# Side-chain changes in an antibody Fv directed at a fungal ABM domain

The target is an ABM domain-containing protein from Gelatoporiaceae: MSLIIEVARIPSSEAYRKDPSIINPALEILAKAKGVQGVFTGIQVEDKTTLYLVVVWESLDAHKAAIENADASSKFREIITQAGSGAPLIYRIPFKPNPIPQLHAPITEFAFFTLLEGKQPEDIRAILAPMVVGQVTIPDGTHGASFGQTVEREDVFCFLIGWDTVEIHEKGKAENEKLKEFISRLADVVHREPRHVPLTEFKL

The starting antibody Fv is: VH: EVKLLESGPGLVAPSESLSITCTISGFSLSDNDVSWIRQPPGKGLEWLGVIYSNGKKAFNSLFKSRLSITRDNSKSQVFLEMDSLQTDDTAMYYCAKLIILIALKYWGQGTSVTVSS VL: EIVMTQSPKFMSTSIGDRVNITCKATQNVGNTVTWYQQKPGQSPQALIFLTTLRLTGVPARFTGSGSGTDFTLTINNVKSEDLADYFCLQASFKPLTFGSGTKLEIK

Modelled complex:
Amino acid sequence: MSLIIEVARIPSSEAYRKDPSIINPALEILAKAKGVQGVFTGIQVEDKTTLYLVVVWESLDAHKAAIENADASSKFREIITQAGSGAPLIYRIPFKPNPIPQLHAPITEFAFFTLLEGKQPEDIRAILAPMVVGQVTIPDGTHGASFGQTVEREDVFCFLIGWDTVEIHEKGKAENEKLKEFISRLADVVHREPRHVPLTEFKL
Amino acid sequence: EVKLLESGPGLVAPSESLSITCTISGFSLSDNDVSWIRQPPGKGLEWLGVIYSNGKKAFNSLFKSRLSITRDNSKSQVFLEMDSLQTDDTAMYYCAKLIILIALKYWGQGTSVTVSS
Amino acid sequence: EIVMTQSPKFMSTSIGDRVNITCKATQNVGNTVTWYQQKPGQSPQALIFLTTLRLTGVPARFTGSGSGTDFTLTINNVKSEDLADYFCLQASFKPLTFGSGTKLEIK
């Protein structure tokens, strides 16, 4: 059964930043929903304002069924709007391999890759697949990697990698020749938007 | 099971008032918004207004002076009233449960209103 | 209030064709857009929510795409039962607002 990771990127409100617990009732609704295996939240390091709400669904069908529970869906969404100051951007991604270790890392990197004009999904898979199966060495202090094509856009992929700290990633990018070459190959194929989020799992 | 059902007068004379009742089941009005939409013959959808779960209302500015939306939570009913009808108010009138961030599938079947002398 | 502008307003097509219906928002609405099909004499029926996700029972020939301000409903291999009006709706901000509509006719 293929997990689906729902990643909602929400411009957060001042109310949420002052008191993240204002959405806890919505997180409780998600955590109790049939087919949800994990709920995570965090604020993006780069801007200190973008809220990531990350939900692990056992399948896309489980996600659709939860949406069709009218009262729960209404309550959840009304509460989530209190955390936002702008339109959310929501992706569903079937990561491979299993992304759970990355979601539990001290820092989770969400790198959204958009194919450049004239490139194909296979071009990006050829670069990313060796990385996630361990054929390309990644720096010490990582918690593995995974990637997937978004359900929403054939030309958008998400690469997920777990780090001990942002500093390890930045130093590796500056000093690691293998990582530099990997980034250089990606630049020929995609536009990259890496973002770093310290996720916290919501526990009932 | 979520259901919405509109009930209206069918035929209204010009300059008269319209009153339509939306009867709902399968959800509570205290937790949900109910929207009113109409569709003139051969035309697109025109949003009329909404009553929110907290009882506050919003109206399309083109119709605001003629519209009233109220509800009775104990009867599970929402009411649309429109004054000073003219022939171009002839339309199918719908109530719908439209959920923020998702919208979804919960529409009534509609009730036809014809404004004619 | 966010205005959703659909194009084209009318389209006449043949069975087997591919049809694109576009919807443009006056501001960024993320990807919380719903597409409705309304067959003659019926209330609107939801086809696609969250821009791309088909409701149960909706044929795979209906696909949705887009983000931000620009959204597209694509109907591949048009069939006679696809004769309908099509509407987008942005669900990101209250009040929720509909697109101007597209009438699809089959030659």

Residues are numbered sequentially along each chain. All structures and binding effects described here are computed, not measured.

The site combines a helical face, including target Ile67, Ser74, Arg77 and Thr81, with a loop and strand running from Gly84 to Arg92. Initially, heavy-chain CDR-H3 lies against the helices, while the light chain covers the loop and strand.

## Heavy-chain Y52W and S53G

With Y52W and S53G, predicted binding is much weaker than for the starting design. Neither Tyr52 nor Ser53 in CDR-H2 holds a steady target contact, and the altered Fv cannot be placed reliably, so the contacts offer no explanation.

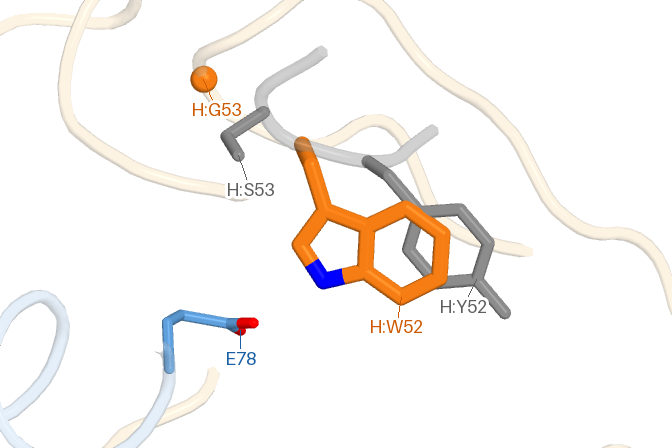
Heavy-chain Y52W and S53G overlaid on the earlier pose near target Glu78, with old side chains gray, new ones orange and target residues blue. These views use one predicted model apiece and draw its polar contacts as dashes; the discussion ignores those that don't recur across predictions.

## Heavy-chain I100F and A103G

Introducing I100F and A103G in CDR-H3 makes the modelled interaction stronger, and this design becomes the running best. Ile100 rests on target Arg77, Glu78 and Thr81; Phe100 exchanges Glu78 for Phe76 and Ile80, nonpolar partners that plausibly suit its ring. Position 103 has no steady contact before or after, though glycine may help the loop adjust.

Heavy-chain Asp33 gains a salt bridge to target Arg77 and a hydrogen bond to Ser74, and heavy-chain Tyr52 now meets Arg77. Heavy-chain Asn32 and Lys97 lose their bonds to Ser74.

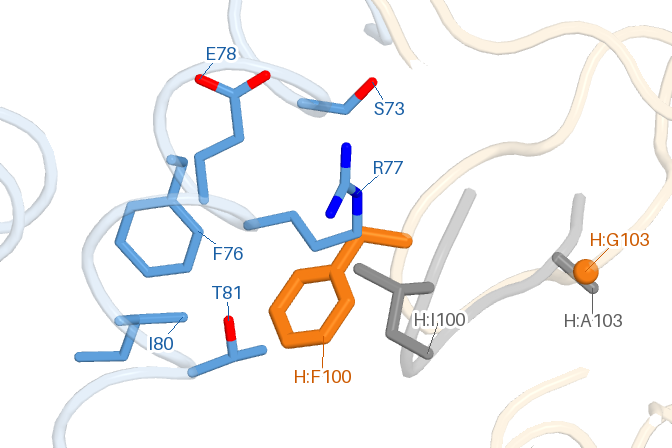
Heavy-chain I100F and A103G beside target Phe76, Arg77, Ile80 and Thr81.

## Heavy-chain F100M and light-chain G30Y

The design carrying F100M and G30Y is predicted to bind far worse, with no dependable pose. Methionine removes the ring lying against target Phe76 and Ile80. Tyrosine adds bulk in CDR-L1, where Gly30 only grazes target Ala87, Pro88 and Leu89. Either could be responsible.

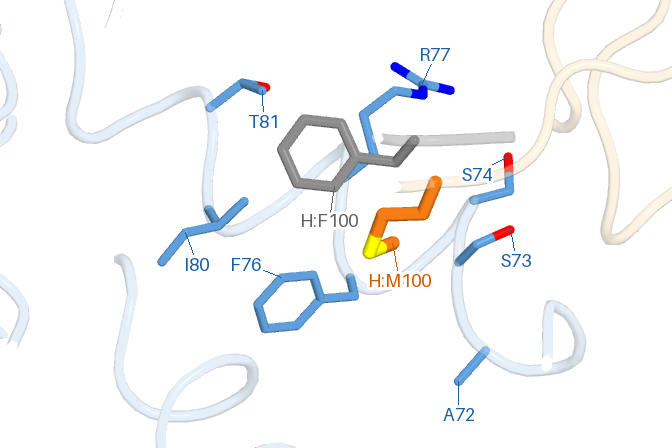
Heavy-chain F100M overlaid on the earlier pose near target Phe76, Arg77 and Ile80.

## Light-chain N31D and L50F

N31D with L50F weakens the modelled interaction sharply and leaves its geometry uncertain. Asn31 contacts target Ile90 and hydrogen-bonds to its backbone; aspartate keeps the shape but lacks the amide donor. Leu50 in CDR-L2 bonds through its own backbone to target Arg92, an arrangement that a larger ring might disturb.

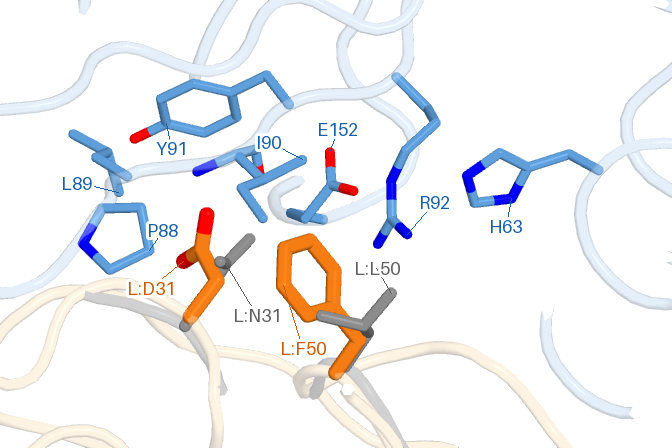
Light-chain N31D and L50F overlaid on the earlier pose near target Ile90 and Arg92.

## Heavy-chain N54H and light-chain G30A

Predicted binding is much weaker after N54H and G30A, and no convincing complex emerges. Histidine enlarges a residue that rests on target Glu78. Alanine adds only a methyl group, so if position 30 is responsible, space is very tight or the loop needs glycine's backbone freedom.

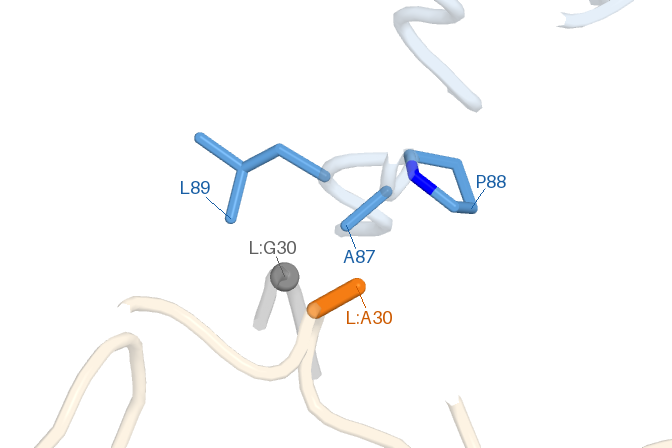
Light-chain G30A beside target Ala87, Pro88 and Leu89.

## Heavy-chain D31N and light-chain G30H

Combining D31N and G30H gives a far weaker modelled interaction without a reliable orientation. Heavy-chain Asp31 makes only glancing contact with target Ser74, so neutralizing it looks mild. Suspicion falls more on the replacement of light-chain Gly30, although that is not tested alone.

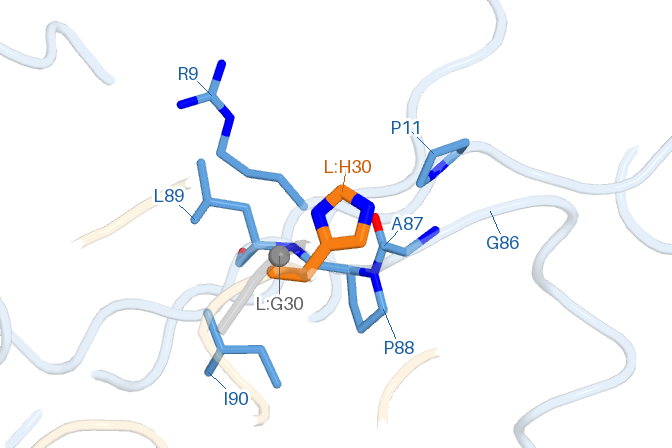
Light-chain G30H overlaid on the earlier pose near target Ala87, Pro88 and Leu89.

## Heavy-chain L101V with light-chain N31I and L53I

With L101V, N31I and L53I, the Fv is predicted to bind much worse and has no well-defined placement. Heavy-chain Leu101 touches target Ile67, and light-chain Leu53 touches target Arg92; shortening or rebranching them may spoil the fit. Isoleucine at light-chain 31 also cannot make a side-chain hydrogen bond to target Ile90.

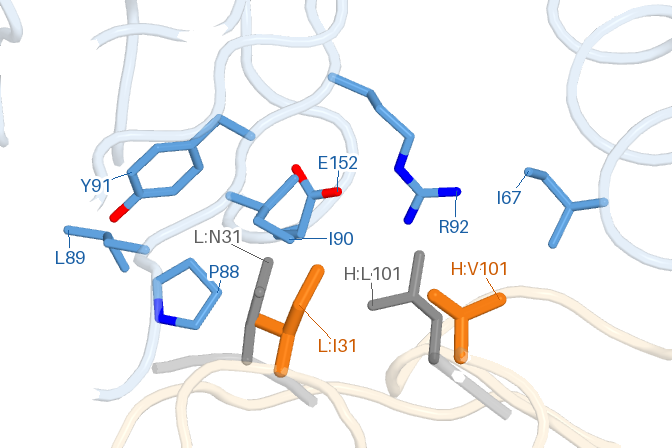
Light-chain N31I and heavy-chain L101V near target Ile67, Pro88 and Ile90.

## Light-chain G30R and L50V

G30R and L50V together make predicted binding far weaker, and the pose is unresolved. Arginine puts a long, charged side chain in glycine's place beside target Pro88. Valine could in principle retain Leu50's backbone bond to target Arg92, but branching near the backbone may reshape the loop.

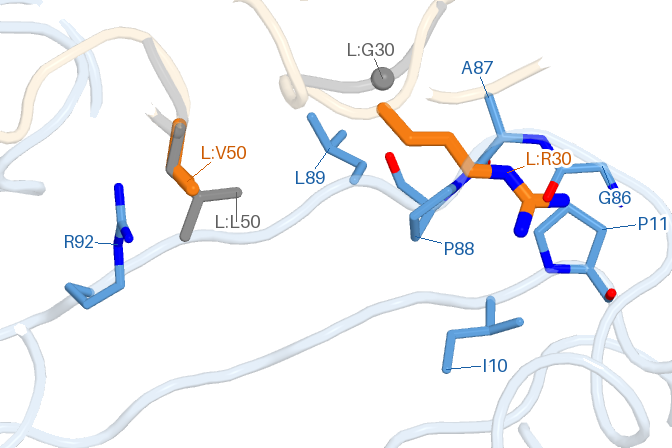
Light-chain G30R and L50V overlaid on the earlier pose near target Pro88 and Arg92.

## Heavy-chain F100H with light-chain F49L and L50D

The modelled interaction gets much weaker with F100H, F49L and L50D, leaving no trustworthy structure. Histidine keeps a ring but is probably too polar for target Phe76 and Ile80. Leucine shrinks a framework residue lying on target Lys64 and Ile67. Aspartate might pair with target Arg92, but nothing supports such a bridge.

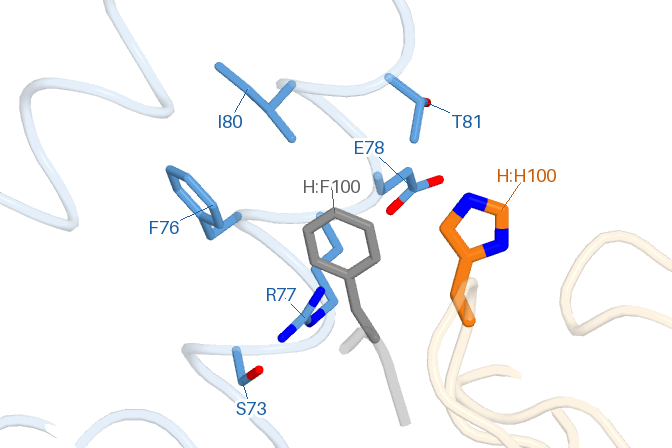
Heavy-chain F100H beside target Phe76, Arg77 and Ile80.

## Heavy-chain F100L with light-chain N31G and R54L

The F100L, N31G and R54L design is predicted to bind far worse and cannot be positioned with confidence. Leucine is nonpolar but lacks phenylalanine's flat face, and glycine removes the amide at target Ile90. Light-chain Arg54 bonds to target Lys64 through its backbone, so the effect of replacing its side chain is less clear.

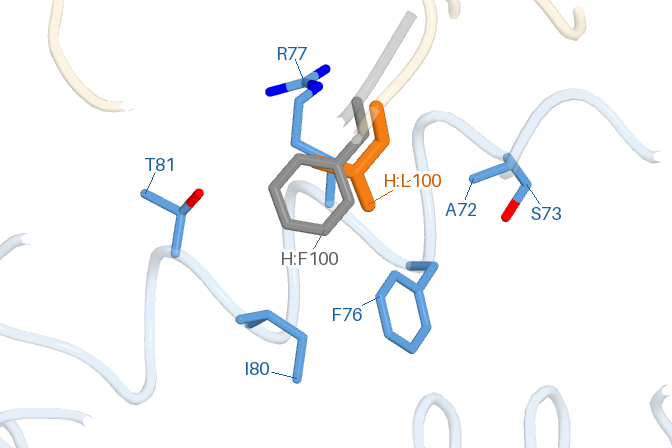
Heavy-chain F100L beside target Phe76, Arg77 and Ile80.

## Heavy-chain Y52W and S53G with I100F and A103G present

On this background, Y52W and S53G make predicted binding stronger, giving a new running best. Trp52 takes over Tyr52's contact with target Arg77, offering a broader ring that may suit the charged side chain. Ser53's hydrogen bonds to target Ser74 and Glu78 give way to a Gly53 backbone bond to Ser74. Heavy-chain Asp31 and Asn32 also gain contacts along target Asp71, Ala72 and Ser74.

The same pair greatly weakens the starting design's predicted binding. The likely difference is that the CDR-H3 changes have brought CDR-H2 into contact with the helix.

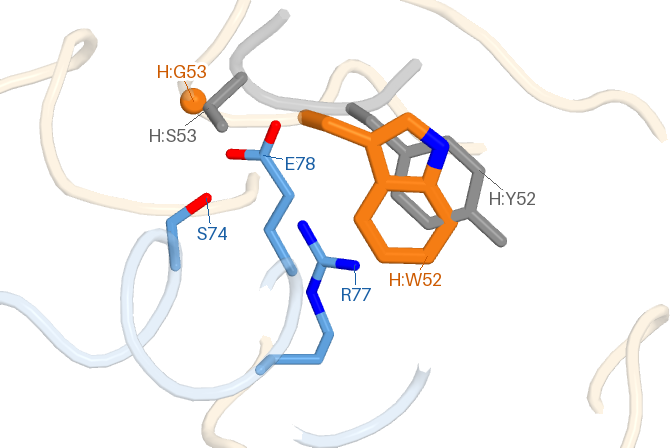
Heavy-chain Y52W and S53G beside target Ser74, Arg77 and Glu78.

## Light-chain T32V, A91H and P95S

Adding T32V, A91H and P95S strengthens the modelled interaction, and all three enter the running best. Thr32 only brushes target Pro88 and Ile90, whereas Val32, with a methyl replacing the hydroxyl, settles against the nonpolar Pro88 ring.

Positions 91 and 95 have no steady target contact before or after, but may reshape CDR-L3: light-chain Phe93 gains contacts with target Thr81 and Gly84. Heavy-chain Phe100 adds a backbone bond to target Ser73, while the recent heavy-chain Asp31 and Asn32 contacts disappear. The individual contributions cannot be separated.

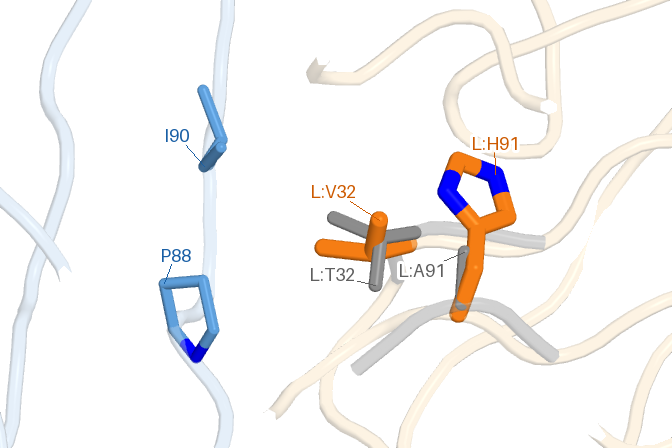
Light-chain T32V and A91H near target Pro88 and Ile90.

## Heavy-chain Y106N and light-chain N31F

Predicted binding is much weaker with Y106N and N31F, and the binding mode becomes uncertain. Heavy-chain Tyr106 has no steady target contact at this stage, though it may support its loop. Phenylalanine cannot reproduce light-chain Asn31's bond to the target Ile90 backbone, which seems the likelier cause.

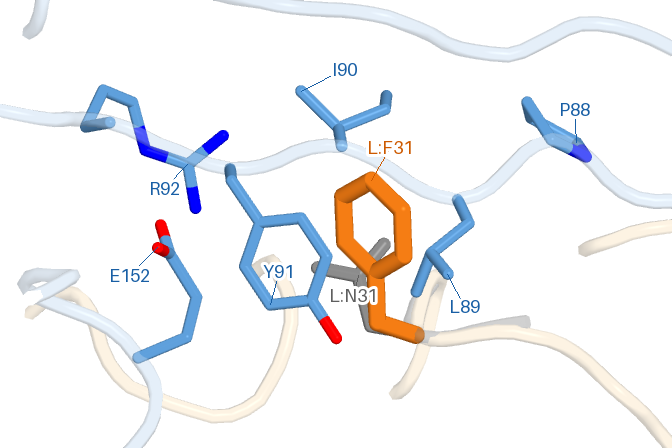
Light-chain N31F overlaid on the earlier pose near target Leu89 and Ile90.

## Heavy-chain G53N and I102R with light-chain F93T

G53N, I102R and F93T yield a design predicted to bind much worse. The pose shifts. Heavy-chain Asn53 trades Gly53's backbone bond to target Ser74 for simple contact there and a bond to Arg77. Heavy-chain Arg102 keeps Ile102's contacts with target Ile67 and Glu68 and adds a bond to the Glu68 backbone.

Light-chain Thr93, however, retains none of Phe93's steady contacts with target Thr81, Gly84, Ser85 and Gly86. Heavy-chain Asp33, Asn54 and Phe100 also lose contacts. The new hydrogen bonds apparently cannot compensate.

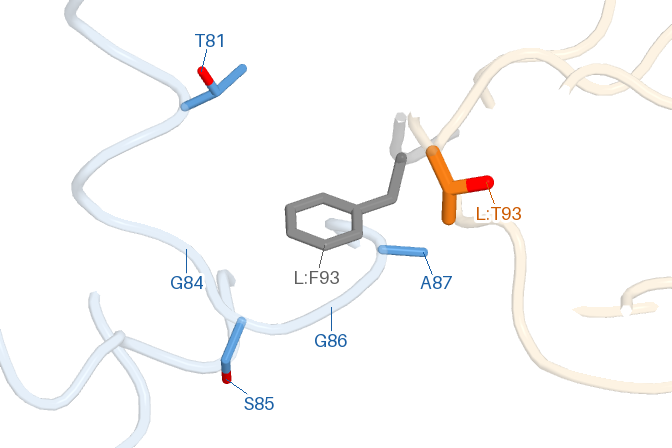
Light-chain F93T beside target Thr81, Gly84, Ser85 and Gly86.

## The resulting design and what the predictions favor

The best design carries heavy-chain Y52W, S53G, I100F and A103G with light-chain T32V, A91H and P95S. It is predicted to bind far better than the starting Fv, with a confidently modelled interface.

Its sequence is: VH: EVKLLESGPGLVAPSESLSITCTISGFSLSDNDVSWIRQPPGKGLEWLGVIWGNGKKAFNSLFKSRLSITRDNSKSQVFLEMDSLQTDDTAMYYCAKLIFLIGLKYWGQGTSVTVSS VL: EIVMTQSPKFMSTSIGDRVNITCKATQNVGNVVTWYQQKPGQSPQALIFLTTLRLTGVPARFTGSGSGTDFTLTINNVKSEDLADYFCLQHSFKSLTFGSGTKLEIK

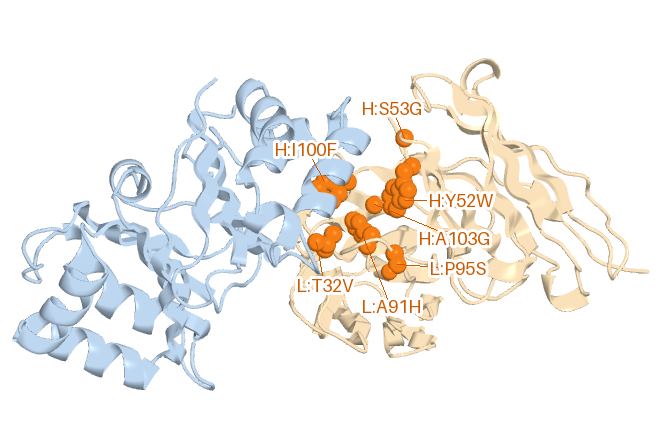
The final complex, with the target pale blue, the Fv pale orange and side chains that differ from the start as orange spheres.

On the helices, the predictions favor a nonpolar aromatic ring at heavy-chain 100 against target Phe76 and Ile80. With that in place, they favor heavy-chain Trp52 and Gly53, with Asp33 pairing with target Arg77. Heavy-chain Leu101 and Ile102 and light-chain Phe49 cover target Ile67, while heavy-chain Lys105 supplies a positive charge for target Glu68.

Along the loop and strand, they favor light-chain Phe93 over target Gly84 to Gly86, a small nonpolar residue at 32 against target Pro88, and an amide at 31 for the target Ile90 backbone.

They argue against replacing light-chain Gly30, Asn31 or Leu50 or heavy-chain Phe100, and against trading aromatic packing for extra hydrogen bonds. Because every design combines changes, these preferences for individual positions remain inferences.